# A minibinder against a Bacillaceae N-acetyltransferase domain

The target is an N-acetyltransferase domain-containing protein from Bacillaceae, and the sequence used may be just one domain of it. The site spans several β-strands, with neighbouring helices and loops.

Target: MDETFTPYAIYHEDNVIGVAAVEYIPENDSEDKHWIPRFMIGREYQGKGYGLKAMEALIGMIAKHEDCERIRLSVVPENKGAIAFYEKVGFHMTEETIEGELVMEYLLRS

Starting minibinder, 73 residues: MKKLTQKQRIKLGRIIDKLFIDAFEELKKKPKKYPSPTIIPIKSYGELIRFVQKKILNNELNLDDFDINQYLR

Computed backbone of the complex, before any changes:
Amino acid sequence: MDETFTPYAIYHEDNVIGVAAVEYIPENDSEDKHWIPRFMIGREYQGKGYGLKAMEALIGMIAKHEDCERIRLSVVPENKGAIAFYEKVGFHMTEETIEGELVMEYLLRS
Amino acid sequence: MKKLTQKQRIKLGRIIDKLFIDAFEELKKKPKKYPSPTIIPIKSYGELIRFVQKKILNNELNLDDFDINQYLR
Repeated sequence: MDETFTPYAIYHEDNVIGVAAVEYIPENDSEDKHWIPRFMIGREYQGKGYGLKAMEALIGMIAKHEDCERIRLSVVPENKGAIAFYEKVGFHMTEETIEGELVMEYLLRS
Repeated sequence: MKKLTQKQRIKLGRIIDKLFIDAFEELKKKPKKYPSPTIIPIKSYGELIRFVQKKILNNELNLDDFDINQYLR
């Protein structure tokens, strides 16, 4: 299966509220196959629970892959708000960094 | 498949961020009602991103001189 990078629009009713990207790298080790390199909610839609619901839907879509053991993303350490959001979703900090960004992961039940 | 260097991934990320800003502004112009939340692929931008990735991997594109707006018409 080939590597993919897929951008998505995120809608809430009549409005586009954000954009995301999903990356699938089948040749990587099992912990590094599934990534969310971008997840952005427009400022006017933040703080209303829309981001949480959107991220849960995105994770649910990725989890349909049979080889998905975990989903990873990275975040700049200074972005405490994003880190807190990802932890609320269920991501946990790893000990890894990429280009000065902290790697977080969401573990799936096999 | 050959992986991008980290410098190349950072510069590709700048291109992706610009595409996402453009996509967000264009999608606002055509509201469409969906059950919430709904996540819809942006196929044309995905194709452009994969095209740019291939060019970078084959050393066919200089990211410092690249203007993504030439491809958004």

The binder lays its first helix across the target's sheet, pairs a short strand with the stretch from the target's Pro7 to Tyr11, and brings a second helix against the target's Phe5. All structures and effects are computational: a prediction, not an assay, decides each outcome. Each mutant is made from, and compared with, the best design so far, called the parent sequence. Edits always refer to binder residues.

## The paired strand and its surroundings

Ile10Val + Thr38Leu is predicted to impair binding. In the parent sequence, binder Ile10 rests against the target's Glu99, and Thr38 makes a backbone hydrogen bond with the target's Tyr11. Leucine can make that bond too, so the shorter valine is a possible cause, but the mutant has no reliable pose in which to check.

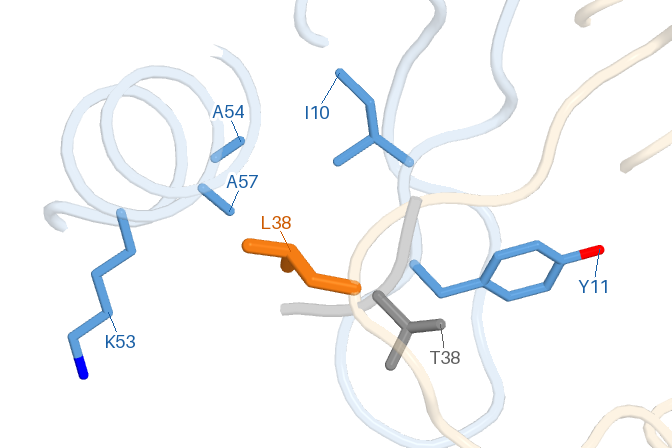
Thr38Leu near the target's Ile10, Tyr11 and Ala54, with the old side chain gray, the new one orange and target residues blue. Here and below, any dashes link polar atoms that lie close in one sampled model; the text follows the consensus of the predictions, so the two can differ.

The predicted effect of Ile39Val + Ile40Ala is negative. Binder Ile39 lies against the target's Tyr8 and Leu58, while Ile40 pairs with the backbone of the target's Ala9 and covers its Tyr11. No convincing complex forms, perhaps because both edits strip nonpolar surface from the strand and alanine favors strand geometry less.

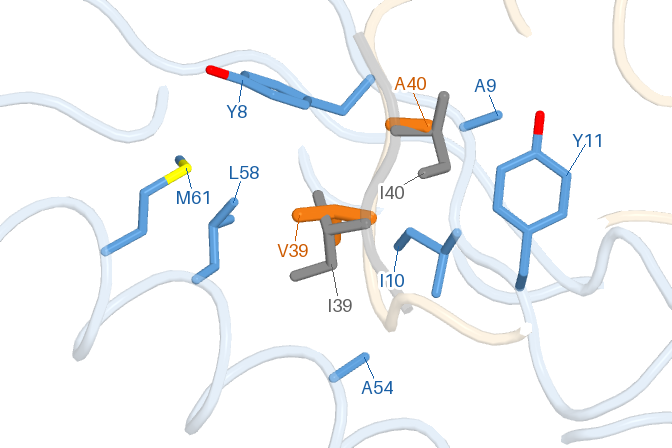
Ile39Val + Ile40Ala beside the target's Tyr8, Ala9, Tyr11 and Leu58.

Ser36Arg + Pro41Val comes out behind in the prediction. Binder Ser36 only grazes the target's loop around His12, and Pro41 sits on the target's Tyr8. Arginine may crowd the loop, or valine may lack proline's useful rigidity; the docking is too uncertain to say.

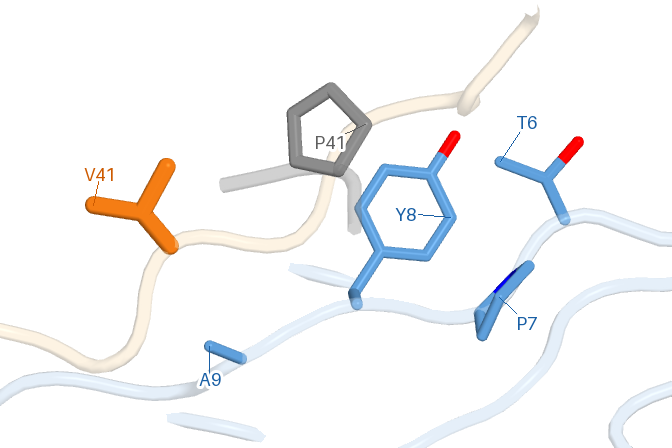
Pro41Val, overlaid on the parent sequence's pose, beside the target's Pro7 and Tyr8.

Ile10Tyr + Leu27Gln underperforms in silico, with no dependable pose. The edits alter two contacts of the first helix: a bulky ring replaces the isoleucine at the target's Glu99, and a polar amide replaces the leucine at its nonpolar Val16. Either mismatch could be responsible.

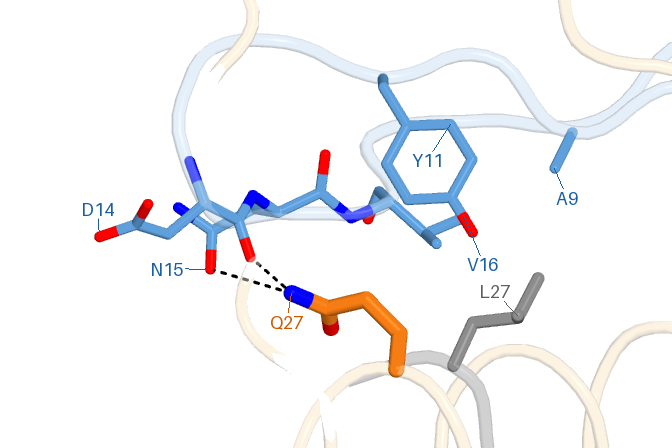
Leu27Gln near the target's Tyr11, Asn15 and Val16.

Met1Trp + Ile39Met leaves predicted binding about the same. Binder Met39 keeps the target's Tyr8 and Leu58 and extends to its Ile10, Ala54 and Met61. Trp1 meets the target's Pro37 and hydrogen-bonds to Glu23, where methionine only brushed Glu27. Meanwhile, binder Arg9 trades the target's Glu23 for Glu101, and binder Ile10 leaves Glu99. Gains and losses may cancel, and the parent sequence stays.

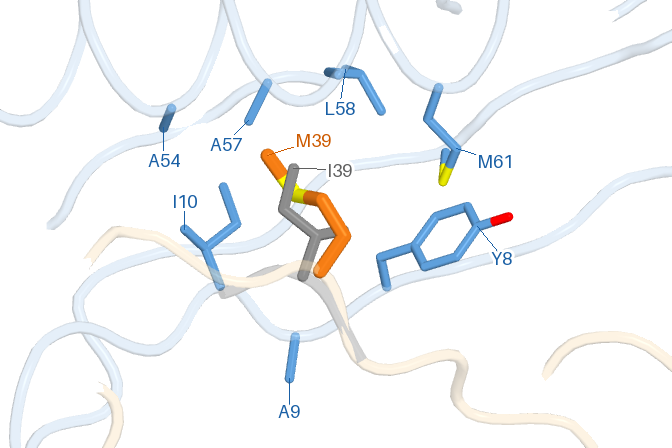
Ile39Met among the target's Tyr8, Ile10, Ala54, Leu58 and Met61.

## The sheet face and flanking loops

Phe20Tyr + Pro31Ala + Lys32Arg + Ile42Arg is a poorer predicted binder and cannot be placed with confidence. Binder Pro31 and Lys32 hardly reach the target, but Phe20 nestles among its Pro7, Val19, Ala21 and Met40, and Ile42 covers its Pro7 through Ala9. A hydroxyl or a charge could be costly on these largely nonpolar surfaces, though neither is tested alone.

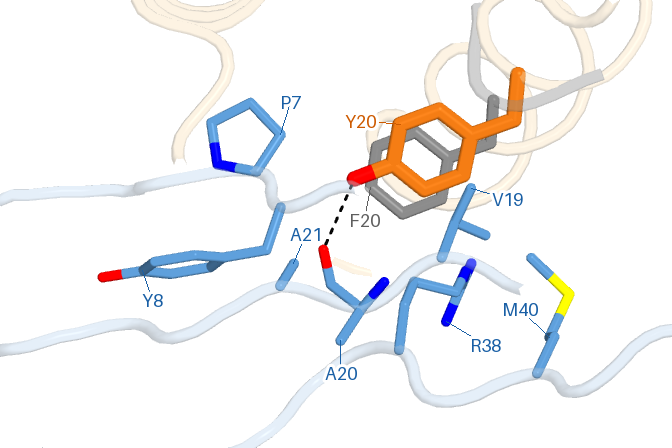
Phe20Tyr among the target's Pro7, Val19, Ala21, Arg38 and Met40.

Gln6Glu + Lys33Ser + Tyr34Glu + Pro41Ile is predicted to impair binding, and its pose is unresolved. Binder Gln6 lies by the target's Glu99, and Lys33 and Tyr34 by its Glu13, so adding acids and removing a base plausibly causes repulsion. The mutant also gives up the proline on the target's Tyr8.

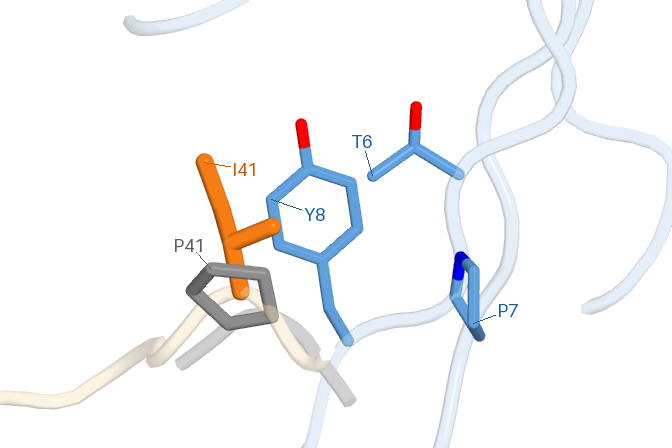
Pro41Ile beside the target's Thr6, Pro7 and Tyr8.

Lys3Arg comes out ahead in the prediction and becomes the parent sequence. The lysine's hydrogen bond to the target's Asn28 disappears, and arginine only skims its Ile25 and Glu27. Farther off, binder Phe24 reaches the target's Gly42 and binder Ser36 bonds to the backbone of Glu13. The local contacts do not explain the gain.

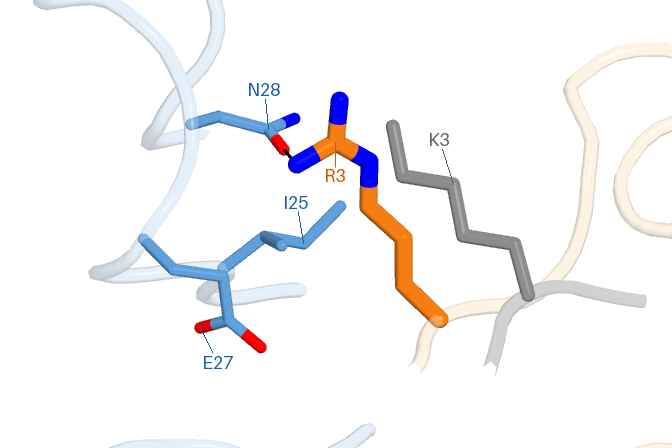
Lys3Arg near the target's Ile25, Glu27 and Asn28.

The predicted effect of Arg9Met + Phe24Asn is strongly negative, and no credible complex remains. Methionine cannot replace binder Arg9's salt bridge to the target's Glu23. The small, polar asparagine is also an unlikely substitute for Phe24, whose ring spreads over the target's Val16 through Val19, Met40 and Gly42.

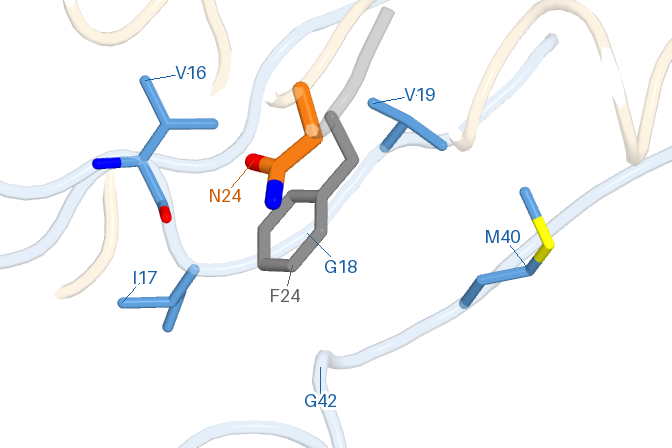
Phe24Asn facing the target's Val16, Gly18, Val19 and Met40.

Phe24Leu + Ser36Asp falls far behind in the prediction, again without a trustworthy pose. Leucine is nonpolar, but it may not cover the shallow patch around the target's Gly18 as a flat ring does. Aspartate brings a negative charge to where binder Ser36 touches the target's His12 and Glu13, a second possible cause.

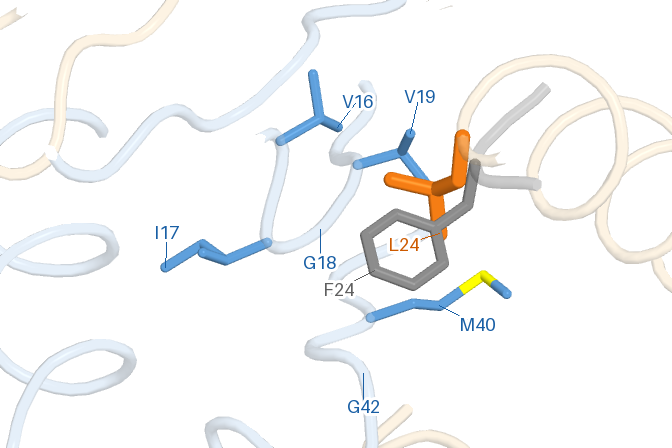
Phe24Leu facing the target's Val16, Ile17, Gly18 and Gly42.

## Side chains along the strand and sheet

Ile40Val + Ile42Leu is a better predicted binder, and both edits are kept. Binder Val40 still pairs with the target's Ala9 and touches Tyr11; Leu42 still pairs with the target's Pro7 and covers Pro7 through Ala9. The one addition is binder Ile49 meeting that same proline. With contacts so similar, a subtly better fit is only an inference.

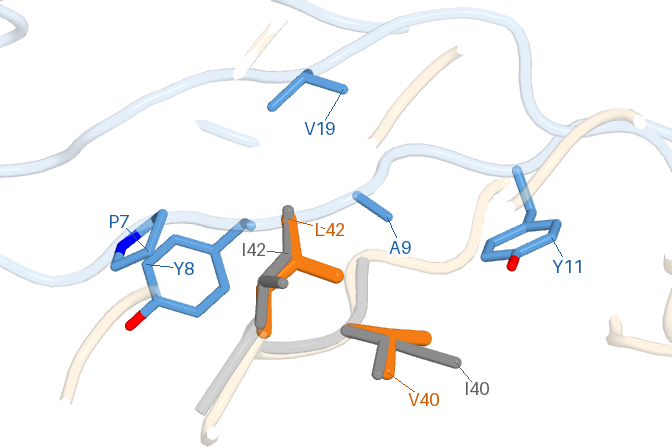
Ile40Val + Ile42Leu along the target's Pro7, Tyr8, Ala9 and Tyr11.

Tyr34Lys + Ile39Phe outperforms the parent sequence in silico and replaces it. Binder Phe39 retains the target's Tyr8, Ala57 and Leu58 and adds its Ile10 and Met61. Lys34 gives up tyrosine's contact with the target's Tyr11 and lies loosely near Asp14, while binder Lys32 and Ser36 take over at Tyr11. Methionine at 39 also reached farther, without a net gain, so any benefit may come from the rigid ring or from lysine's charge beside an acidic loop.

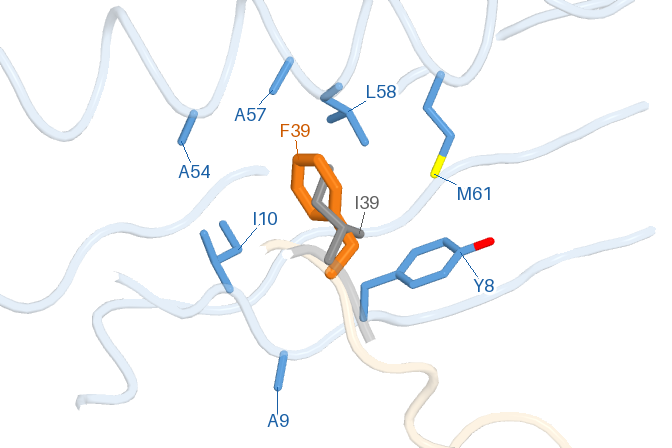
Ile39Phe among the target's Tyr8, Ile10, Ala57, Leu58 and Met61.

Leu4Ala + Asp17Asn + Lys32Glu + Val40Ser is predicted to impair binding severely. Binder position 4 makes no steady contact in either form. Asn17 reduces a salt bridge with the target's Arg38 to a hydrogen bond, and Glu32 loosens from the target's Tyr11 while placing an acid near Glu13 and Asp14. Ser40 keeps valine's contacts, though with less nonpolar surface. The charge changes are plausible causes, but none is isolated.

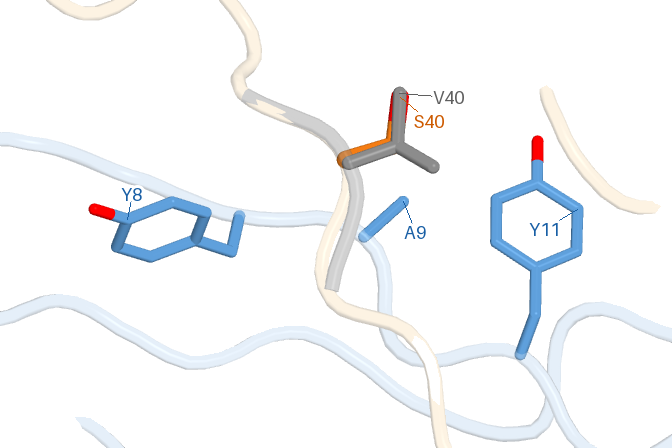
Val40Ser beside the target's Tyr8, Ala9 and Tyr11.

Phe24Ile + Ser36Thr is a much poorer predicted binder. Binder Ile24 holds the target's Val16, Gly18 and Val19 but loses Ile17, Met40 and Gly42. Thr36 touches the target's His12 and Glu13 without serine's backbone hydrogen bond, and binder Arg9's salt bridge to Glu23 also breaks. Every mutant lacking Phe24 fares far worse, which suggests that the ring matters, although each carries a second edit.

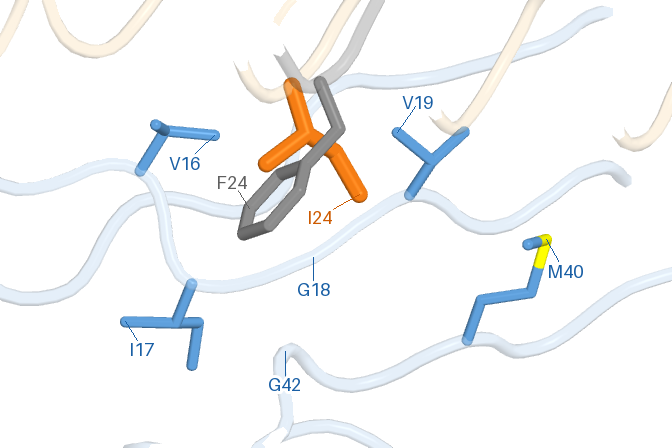
Phe24Ile facing the target's Val16, Gly18, Val19, Met40 and Gly42.

## The helices and the acidic rim

The predicted effect of Gln6Arg + Arg9Lys + Thr38Leu + Gln53Met is positive, and all four edits carry forward. Binder Arg6 keeps glutamine's contact with the target's Ile98, adds Trp35 and forms a salt bridge with Glu23. Lys9 bridges to the target's Glu3 as well as Glu23, and binder Arg3 and Lys7 gain salt bridges to Glu3 and Glu99, respectively. Met53 settles on the target's Phe5, which glutamine only grazed.

Charge complementarity is a likely contributor, though credit cannot be divided. Binder Leu38 preserves the backbone bond to the target's Tyr11, and its tolerance here casts suspicion on Ile10Val in the first mutant.

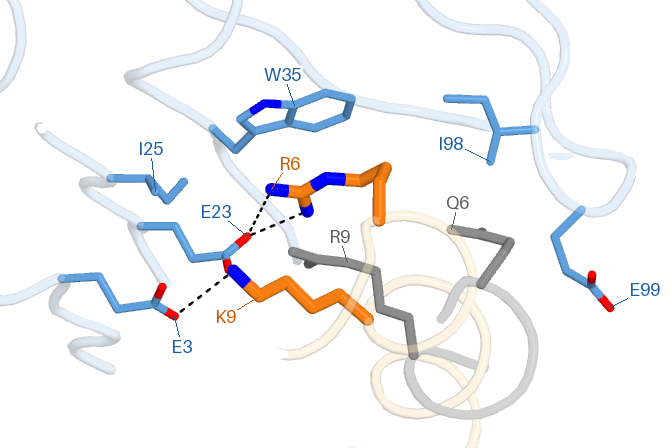
Gln6Arg + Arg9Lys near the target's Glu3, Glu23, Trp35 and Ile98.

Gly13Met + Lys28Gln is predicted to improve binding and is retained. Binder Met13 keeps glycine's backbone hydrogen bond to the target's Arg38 and adds a side chain against Phe5, Pro37 and Arg38. Gln28 stays on the target's Val16 but exchanges a salt bridge with Glu44 for a hydrogen bond. Nearby, binder Phe20 shifts from the target's Pro7 to Phe5, which binder Ile16 leaves. Methionine probably helps by filling space and favoring a helix more than glycine does, though it is never tried alone.

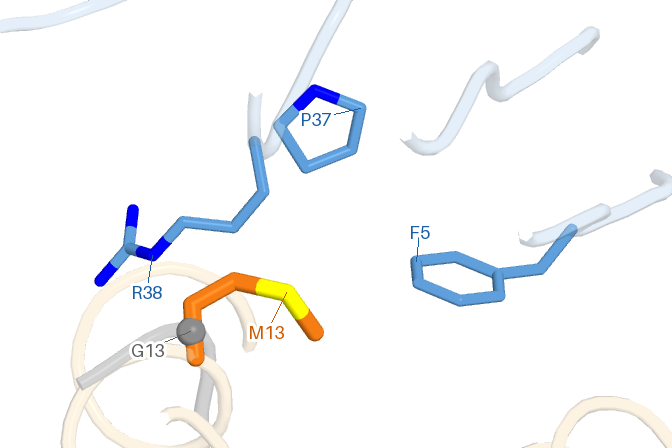
Gly13Met beside the target's Phe5, Pro37 and Arg38.

## The interface as a whole

This last mutant is the best design overall, a far better predicted binder than the start, with a confidently modelled interface.

Final sequence: MKRLTRKQKIKLMRIIDKLFIDAFEELQKKPKKKPSPLFVPLKSYGELIRFVMKKILNNELNLDDFDINQYLR

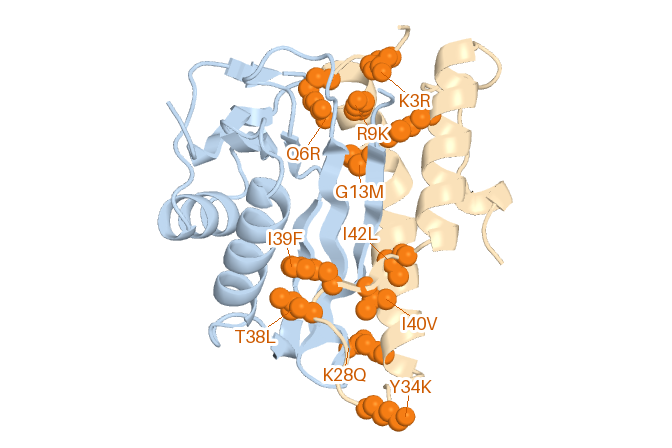
The whole final complex, with the target pale blue, the binder pale orange and side chains that differ from the start as orange spheres.

The predictions favor a helix that presents phenylalanines at binder positions 20 and 24 to the target's sheet, with nonpolar support from Ile10, Met13 and Leu27, and with Asp17 opposite the target's Arg38. Near the binder's N-terminus, they favor arginine or lysine at 3, 6, 7, 9 and 14, facing the target's Glu3, Glu23, Glu99 and Glu101.

Along the paired strand, the favored design keeps backbone hydrogen bonds to the target's Pro7, Ala9 and Tyr11. It has a large nonpolar ring at binder position 39, valine at 40, proline at 41 and leucine at 42, preceded by a small serine at 36. Binder Ile49 and Met53 cover the target's Phe5.

The predictions disfavor replacing Phe24 or Ser36, losing the charge at 9 or 17, putting very small or polar side chains at 40 or a charge at 42, and adding acids at 6, 32, 34 or 36, near the target's own. Most of these preferences rest on combined edits, so they are firmer as a pattern than at any single position.